A helical protein surface that mixes greasy side chains with amides and charges poses a double problem. A partner must cover the nonpolar patches without stranding the polar groups between them, and it must do both from one backbone. The surface here belongs to a Spy/CpxP family protein refolding chaperone from the Vibrio harveyi group, and the partner is a helical minibinder of 87 residues. Every structure and binding effect described is computed, and nothing has been measured.

The target sequence is: MKRYFFTLLLSLASYQTLADAPKDNPAQPVQTQQVLKPFGLDDISAAQLQEMANIRNQYMTQINAKQPAIEDIQKDTKEWETLLKASSFDEAKTRVFLQKMANQQLEMELLQAKADNATYNVLTQQQKDELAKRHQASK

The starting binder is: SMYSMFFRLLLQHFENKMRYLAQKEIQKNGGKGAEEIQEILEKYVSQLEDLAEEFEESDDSADAVEKAKKELEKIFEAFKKELLSNQ

A model of the two together, with the target as the first chain:
């Protein structure tokens, strides 16, 4: 199973100042085009780009407020080391510790899923239908 | 391992903070300089990815996590310095 390096983030990188996707620039990296062309669609309006940016900003604010603090991560690292190095295995404490870790991950993934859903629903039904057609054609 | 998980939490914390600060800087400037700020962000996110590769080759220990935390702090301070000097 591949480890997460960082799968969390906000990849719809529309900056609120653009009206349309920029013109092709063959000397520029591909990622500039992807940043300004969410879902690979050609007809994302400036208003849609702004709303996606608003959603991204709200999500980043929530993540920044809810993510584990550095000092809590350090405490958890030391607590795990203590559980691991104990002369006998404390199943009850270990279960509580692992449940806490799982709950933290769940909450962060739930925030990402909510943002993804909101971002998808900025699209018009026609745009959603176009994505569905592309998915069927690529099979 | 659990130590890989703790490292990942640290990595996510610093990347999230970097993205949040970049977002706030773009908003502060009314969207001006967004491309340059994005380039700064990508430069330092790449350094986080390099550190993650180094951690995978480490001895997977609490000491390795603490060492990586110190490196993450260095990367983050350099990011903040460059982000603020870009005004």
């Amino acid at each position: 199973m591949k480890r997460y390096f960082f799968t969390l983030l906000l990849s719809l990188a529309s900056y609120q100042t653009l009206a349309d996707a920029p013109k092709d620039n063959p000397a520029q990296p591909v990622q500039t085009q992807q940043v300004l062309k969410p879902f690979g669609l050609d007809d994302i309006s400036a208003a849609q780009l702004q709303e996606m940016a608003n959603i991204r900003n709200q999500y980043m604010t929530q993540i920044n407020a809810k993510q584990p603090a550095i000092e809590d991560i350090q405490k958890d690292t030391k607590e795990w080391e203590t559980l691991l190095k104990a002369s006998s295995f404390d199943e009850a404490k270990t279960r509580v510790f692992l449940q806490k870790m799982a709950n933290q991950q769940l909450e962060m993934e739930l925030l990402q899923a909510k943002a993804d859903n909101a971002t998808y629903n900025v699209l018009t039904q026609q745009q959603k239908d176009e994505l569905a057609k592309r998915h069927q054609a690529s099979k | 391992s659990m130590y890989s998980m703790f490292f990942r939490l640290l990595l996510q914390h610093f990347e999230n903070k970097m993205r949040y600060l970049a977002q706030k800087e773009i908003q502060k400037n009314g969207g001006k300089g967004a491309e340059e700020i994005q380039e700064i962000l990508e430069k330092y996110v790449s350094q986080l990815e390099d550190l993650a590769e180094e951690f995978e080759e480490s001895d997977d220990s609490a000491d390795a996590v603490e060492k990586a935390k110190k490196e993450l702090e260095k990367i983050f301070e350099a990011f903040k310095k460059e982000l603020l000097s870009n005004q």

In the starting model, the binder's opening loop and first helix run along the target from W80 and F97, past I73 and I70, to M60 and N57. Its third helix adds contacts around target Q74 and T77. Each variant is made from the best design so far, called the template, and is compared with it. Changes are always in the binder.

The first variant changes R to K at position 19, where the first helix meets target L9, and E to Q at position 49, which has no lasting contact. Predicted binding is about the same. The binder settles differently, with K19 against target L8 and M60 and Q49 against target F6. The lysine also nears the like charge of target R56, which may offset any benefit.

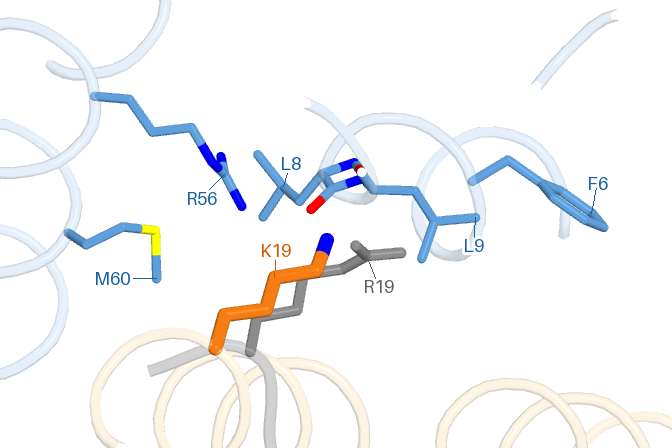
R to K at position 19 near target L8, L9, R56 and M60, with the old side chain gray, the new one orange and the target blue. Throughout, dashed lines are the polar contacts of just the one model drawn; a bond that most other predictions lack is treated as absent in the text.

R to K at position 19, beside target L9, is next paired with E to D at position 53, away from the interface. There is no clear predicted gain or loss. In an altered pose, K19 touches target L9 and M60 while D53 stays clear, suggesting that arginine's guanidinium group is dispensable here.

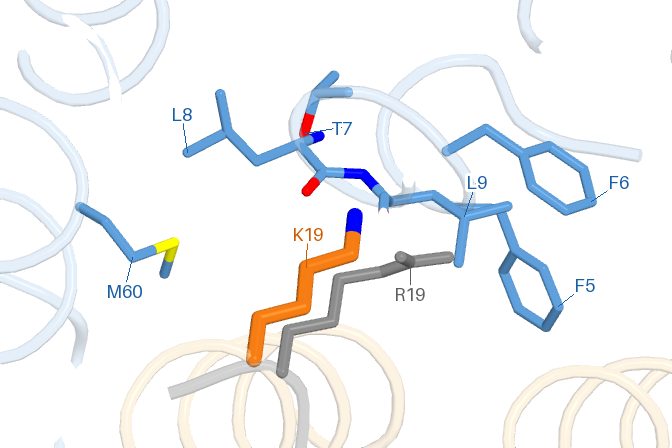
R to K at position 19, with target L8, L9 and M60.

Another variant changes M to R at position 2, which lies in the opening loop against target W80, F97 and L98, and R to K at position 8, which makes no regular contact. It is expected to be a stronger binder and becomes the template. As the binder repositions, R2 forms a backbone-mediated hydrogen bond with target W80 and leans on L84. Binder Y3 extends its reach to target E81 and L84, while K8 and F7 meet target Y4. A better-seated loop is a plausible cause, though the two changes cannot be separated.

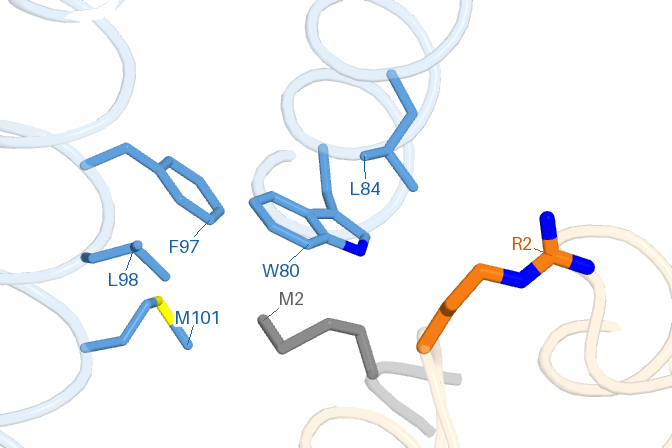
M to R at position 2, with target W80, L84, F97, L98 and M101.

In this template, binder R19 rests on target M60 and binder E56 on target K2. Changing R to E at position 19 and E to A at position 56 leaves predicted binding essentially level. E19 forms a salt bridge with target R56, but A56 loses contact, and the displaced binder gives up the hydrogen bonds between its H13 and target Q67. An attractive charge pair may simply be paying for losses elsewhere.

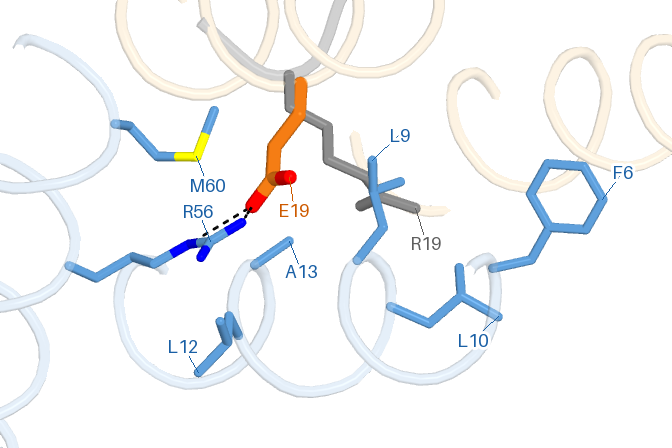
R to E at position 19, with target R56 and M60.

Binder F6 sits among target D76, T77, W80, F97 and M101, and binder L10 covers target I70 and I73. The changes are F to L at position 6 and L to V at position 10. A large predicted loss follows, and no reliable binding arrangement emerges. Both replacements are smaller, so they may fit these neighboring nonpolar patches poorly, but either could be responsible.

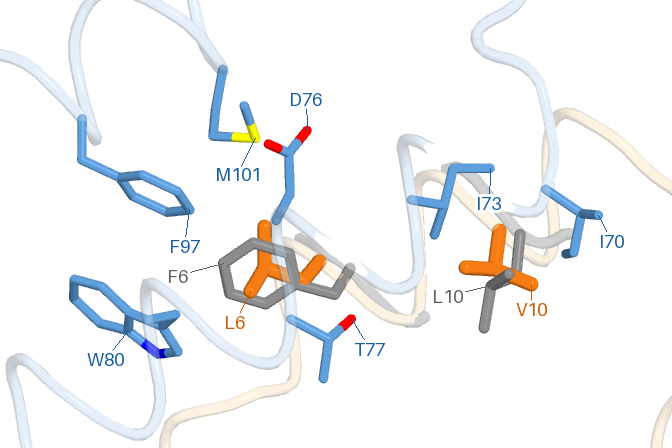
F to L at position 6 and L to V at position 10, with target I70, I73, W80 and F97.

G to Q at position 30 alters a loop residue that is free of the target, while E to Q at position 42 alters a second-helix residue touching target Q31. The variant performs much like the template in silico. Q30 stays unengaged and Q42 moves to target P29, consistent with both being peripheral.

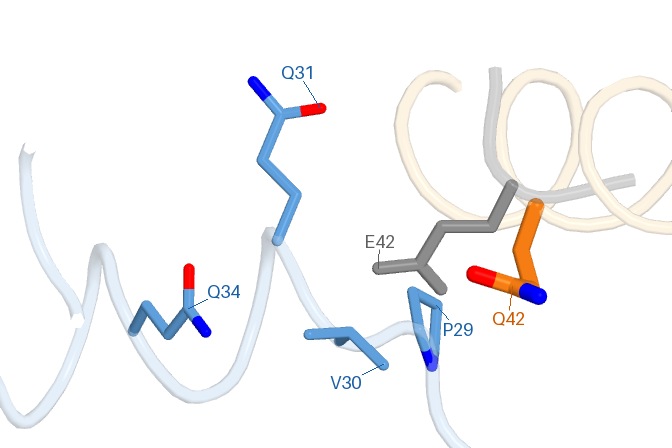
E to Q at position 42, with target P29 and Q31.

Binder Q27 only grazes target N57, and binder A34 has no settled partner. With Q to H at position 27 and A to Y at position 34, expected binding hardly moves. H27 makes no lasting contact, whereas Y34 lies against target Q16 and A19 and hydrogen bonds to the Q16 backbone. Extra contact outside the main site evidently need not help.

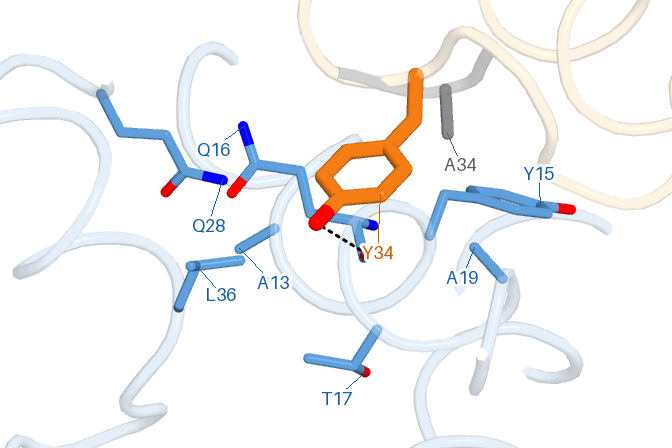
A to Y at position 34, with target Q16 and A19.

The next variant changes K to L at position 17, which brushes target N64 and Q67, and A to H at position 62, where the third helix meets target E81. It is a far poorer predicted binder, and its placement is uncertain. Leucine may suit the amide neighbors badly, or histidine may crowd a spot that fits alanine, but without a dependable structure these remain guesses.

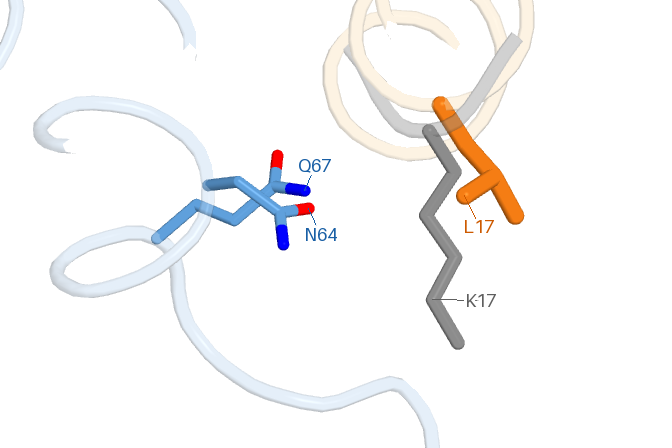
K to L at position 17, with target N64 and Q67.

F to Y at position 6 adds a hydroxyl to the ring beside target W80, F97 and M101. It comes with R to W at position 19, next to target M60. The pair underperforms severely in silico and yields no trustworthy pose. Burying a hydroxyl without a partner can be costly, although the bulky tryptophan is an equally possible cause.

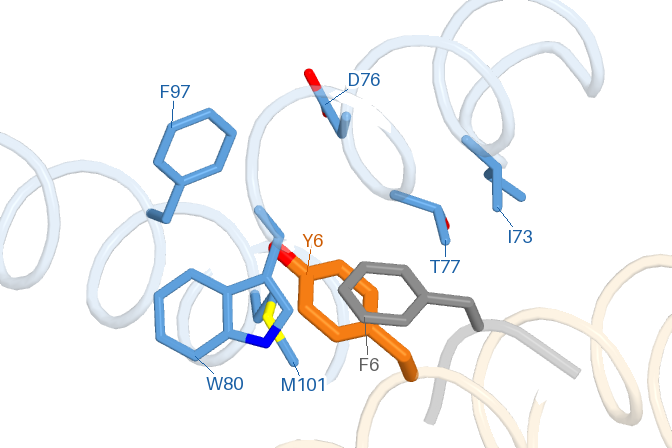
F to Y at position 6, with target T77, W80, F97 and M101.

Binder Y3 spreads over target T77, W80, E81 and L84, and binder L10 over target I70 and I73. Changing Y to R at position 3 and L to I at position 10 is expected to give a much weaker binder. I10 keeps its partners. R3 trades the ring's broad contact for a salt bridge with target E81, close to the like charge of K85. The binder also moves, and its R2 loses the hydrogen bond with target W80. Loss of the aromatic surface is the likelier explanation, though isoleucine may contribute.

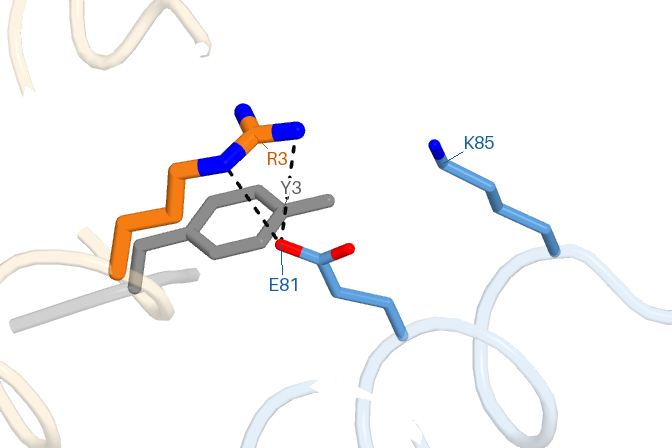
Y to R at position 3, with target E81 and K85 and the old binder overlaid on the new pose.

Along the first helix, one variant changes L to Q at position 9, against target I73, and Y to L at position 20, against target M60, T61 and N64. It outperforms the template in silico and replaces it. Q9 still touches target I73 and adds a hydrogen bond to Q104, while L20 keeps the tyrosine's partners. Binder N16 and K17 gain backbone-mediated hydrogen bonds with target N64, and binder Q23 rests on target R56. Glutamine may suit this nonpolar and polar boundary, and the smaller leucine may let the helix settle, but neither is tested alone.

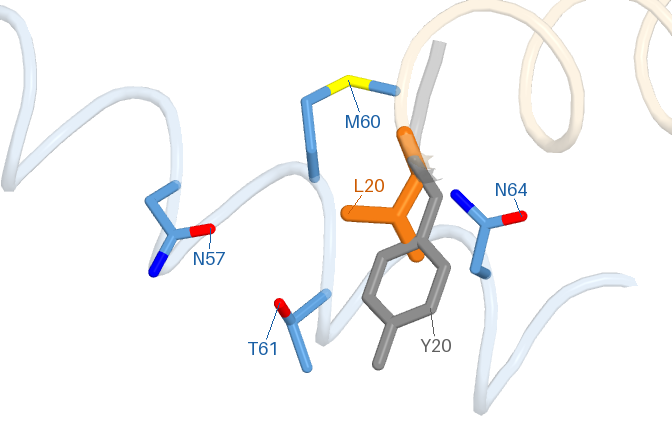
Y to L at position 20, with target M60, T61 and N64.

L to Y at position 20 then restores the ring beside target M60, T61 and N64. It accompanies Q to E at position 23, where the amide hydrogen bonds to target R56 and N57. The result is a predicted tie. Y20 keeps the same partners, and E23 touches target M60 and forms a salt bridge with R56. Either position 20 accepts both residues, or the two changes offset each other.

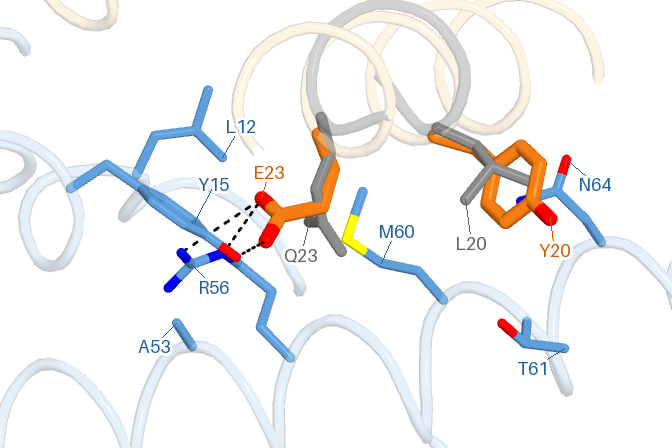
L to Y at position 20 and Q to E at position 23, with target R56, M60, T61 and N64.

Binder R2 engages target W80 and L84, and binder K69, in the third helix, lies against target I70 and Q74. R to M at position 2 with K to R at position 69 gives a poorer predicted binder. R69 keeps the lysine's partners, while M2 turns toward target W80, F97, L98 and M101. The binder shifts, parting its Y3 from target L84. This supports arginine at position 2 without isolating it, and suggests that more nonpolar contact can cost a better overall fit.

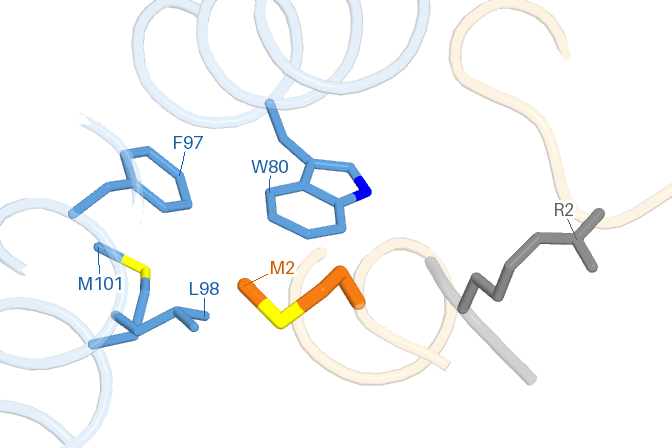
R to M at position 2, with target W80, F97, L98 and M101 and the old binder overlaid on the new pose.

Binder H13 touches target I70 and hydrogen bonds to Q67 and the backbone of P68. H to Y at position 13 is combined with Q to S at position 23, beside target R56 and N57. Predicted binding is little altered. Y13 retains contact with target Q67 and I70 and a backbone-mediated bond to Q67, while S23 still bonds to target N57. Binder I26 picks up target L12 and Y15. Histidine's other hydrogen bonds thus appear replaceable in this setting.

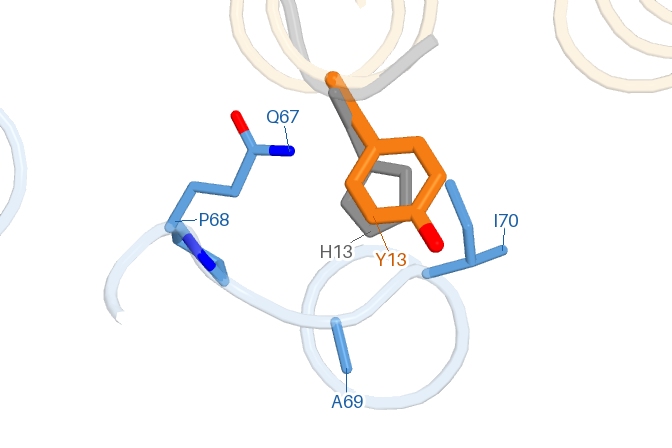
H to Y at position 13, with target Q67, P68 and I70.

R to F at position 2 replaces the residue at target W80 and L84, and F to G at position 6 removes the ring beside target W80, F97 and M101. This is a predicted loss. In the rearranged complex, F2 lies on target L84 and K85, G6 only skims target I73 and T77, and binder Y3 leaves target W80 and L84. The missing ring probably matters. The contacts do not explain why this loss is milder than those involving leucine or tyrosine at position 6.

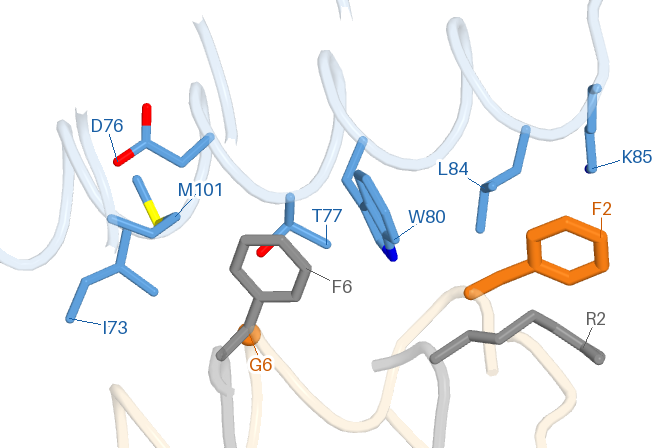
R to F at position 2 and F to G at position 6, with target T77, W80, L84 and K85.

The following variant changes L to F at position 11, which touches target F5, and A to V at position 34, which has no stable contact. It underperforms in silico. F11 switches to target F6, V34 stays unengaged, and binder R2 comes away from target W80 and L84. The larger ring may push the helix out of its preferred placement, although valine cannot be cleared.

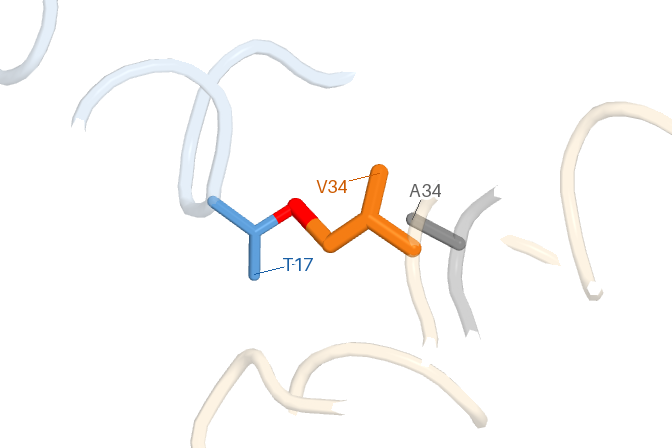
A to V at position 34, with target T17.

H to M at position 13 alters the residue at target Q67, P68 and I70, while L to N at position 20 alters the one covering target M60, T61 and N64. The variant is expected to be a far weaker binder. M13 touches target Q67 and I70 without hydrogen bonding, and N20 bonds to target N64 but abandons M60 and T61. The pose changes, and binder R2 and Y3 both lose target L84. Since tyrosine is tolerated at both positions, the cause could be a missing ring at 13, a missing nonpolar surface at 20, or both.

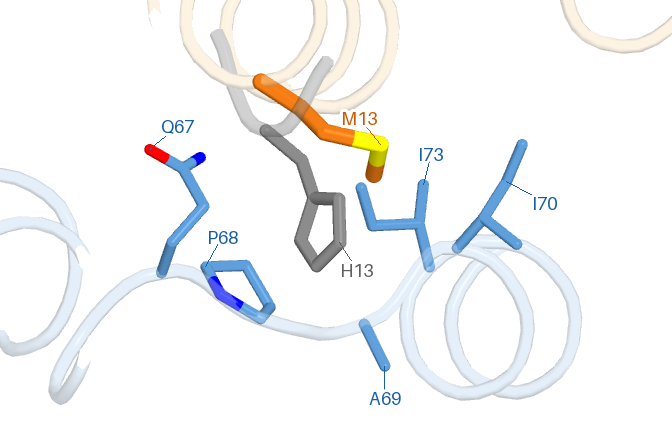
H to M at position 13, with target Q67, P68 and I70.

Binder F7 has no persistent contact in this template, and binder E15 only brushes target F5. F to A at position 7 with E to S at position 15 produces a predicted loss. Neither new residue engages the target, yet the binder moves and its R2 and M5 lose their hold on target W80. Local contacts do not account for this, and an effect on the binder's own helix is possible.

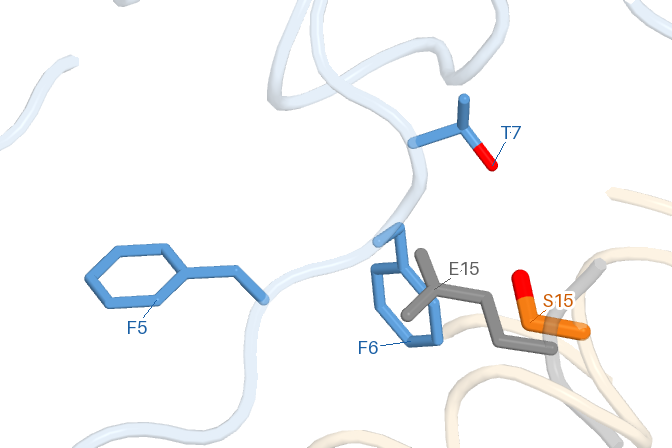
E to S at position 15, with target F5, F6 and T7.

Binder N16 touches target I63 and hydrogen bonds with N64 and Q67, while binder E56 lightly meets target M1. Changing N to E at position 16 and E to Y at position 56 brings a large predicted loss. E16 stays beside target I63 and keeps the backbone-mediated bond with N64, but no longer bonds to Q67. Y56 finds no partner, and the shifted binder loses its R2 contacts. A carboxylate cannot donate hydrogen bonds as an amide does and is costly to bury, which may explain the result, though the tyrosine could share responsibility.

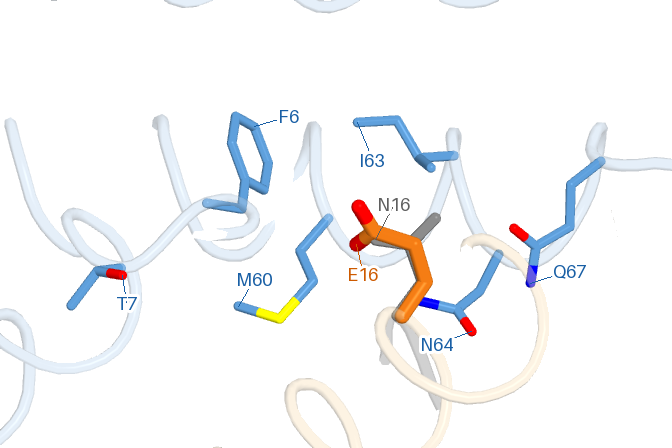
N to E at position 16, with target I63, N64 and Q67.

The best design overall therefore carries M to R at position 2, R to K at position 8, L to Q at position 9 and Y to L at position 20. It is a better predicted binder than the start, and its interface is modelled with confidence.

Its sequence is: SRYSMFFKQLLQHFENKMRLLAQKEIQKNGGKGAEEIQEILEKYVSQLEDLAEEFEESDDSADAVEKAKKELEKIFEAFKKELLSNQ

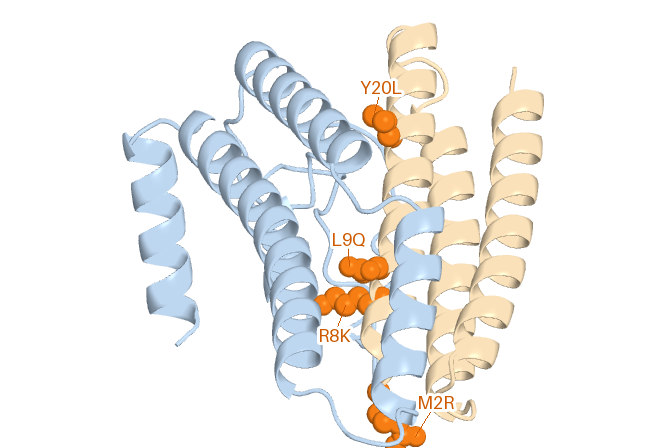
The whole final complex, with the target pale blue, the binder pale orange and the side chains that differ from the start as orange spheres.

Because the changes come in pairs, preferences at single positions remain inferences. The predictions favor a binder anchored around target W80, with arginine at position 2, tyrosine at 3 and phenylalanine at 6. Along the first helix, they favor glutamine at 9 between target I73 and Q104, leucine at 10 over target I70 and I73, histidine or tyrosine at 13, and a neutral amide at 16 beside target N64 and Q67. Position 20 appears to want leucine or tyrosine to cover target M60 and T61. Positions 19 and 23 accept several polar or charged residues, with no net predicted gain from salt bridges to target R56.

The predictions argue against replacing the rings at binder positions 3 and 6, or trading nonpolar cover for an isolated polar bond. They also advise caution with added bulk at 11, 19 and 62, with leucine at 17, and with trimming 7 and 15. Above all, they favor keeping the opening loop seated against target W80 and L84, since disturbance there is a recurring feature of the poorer predicted binders.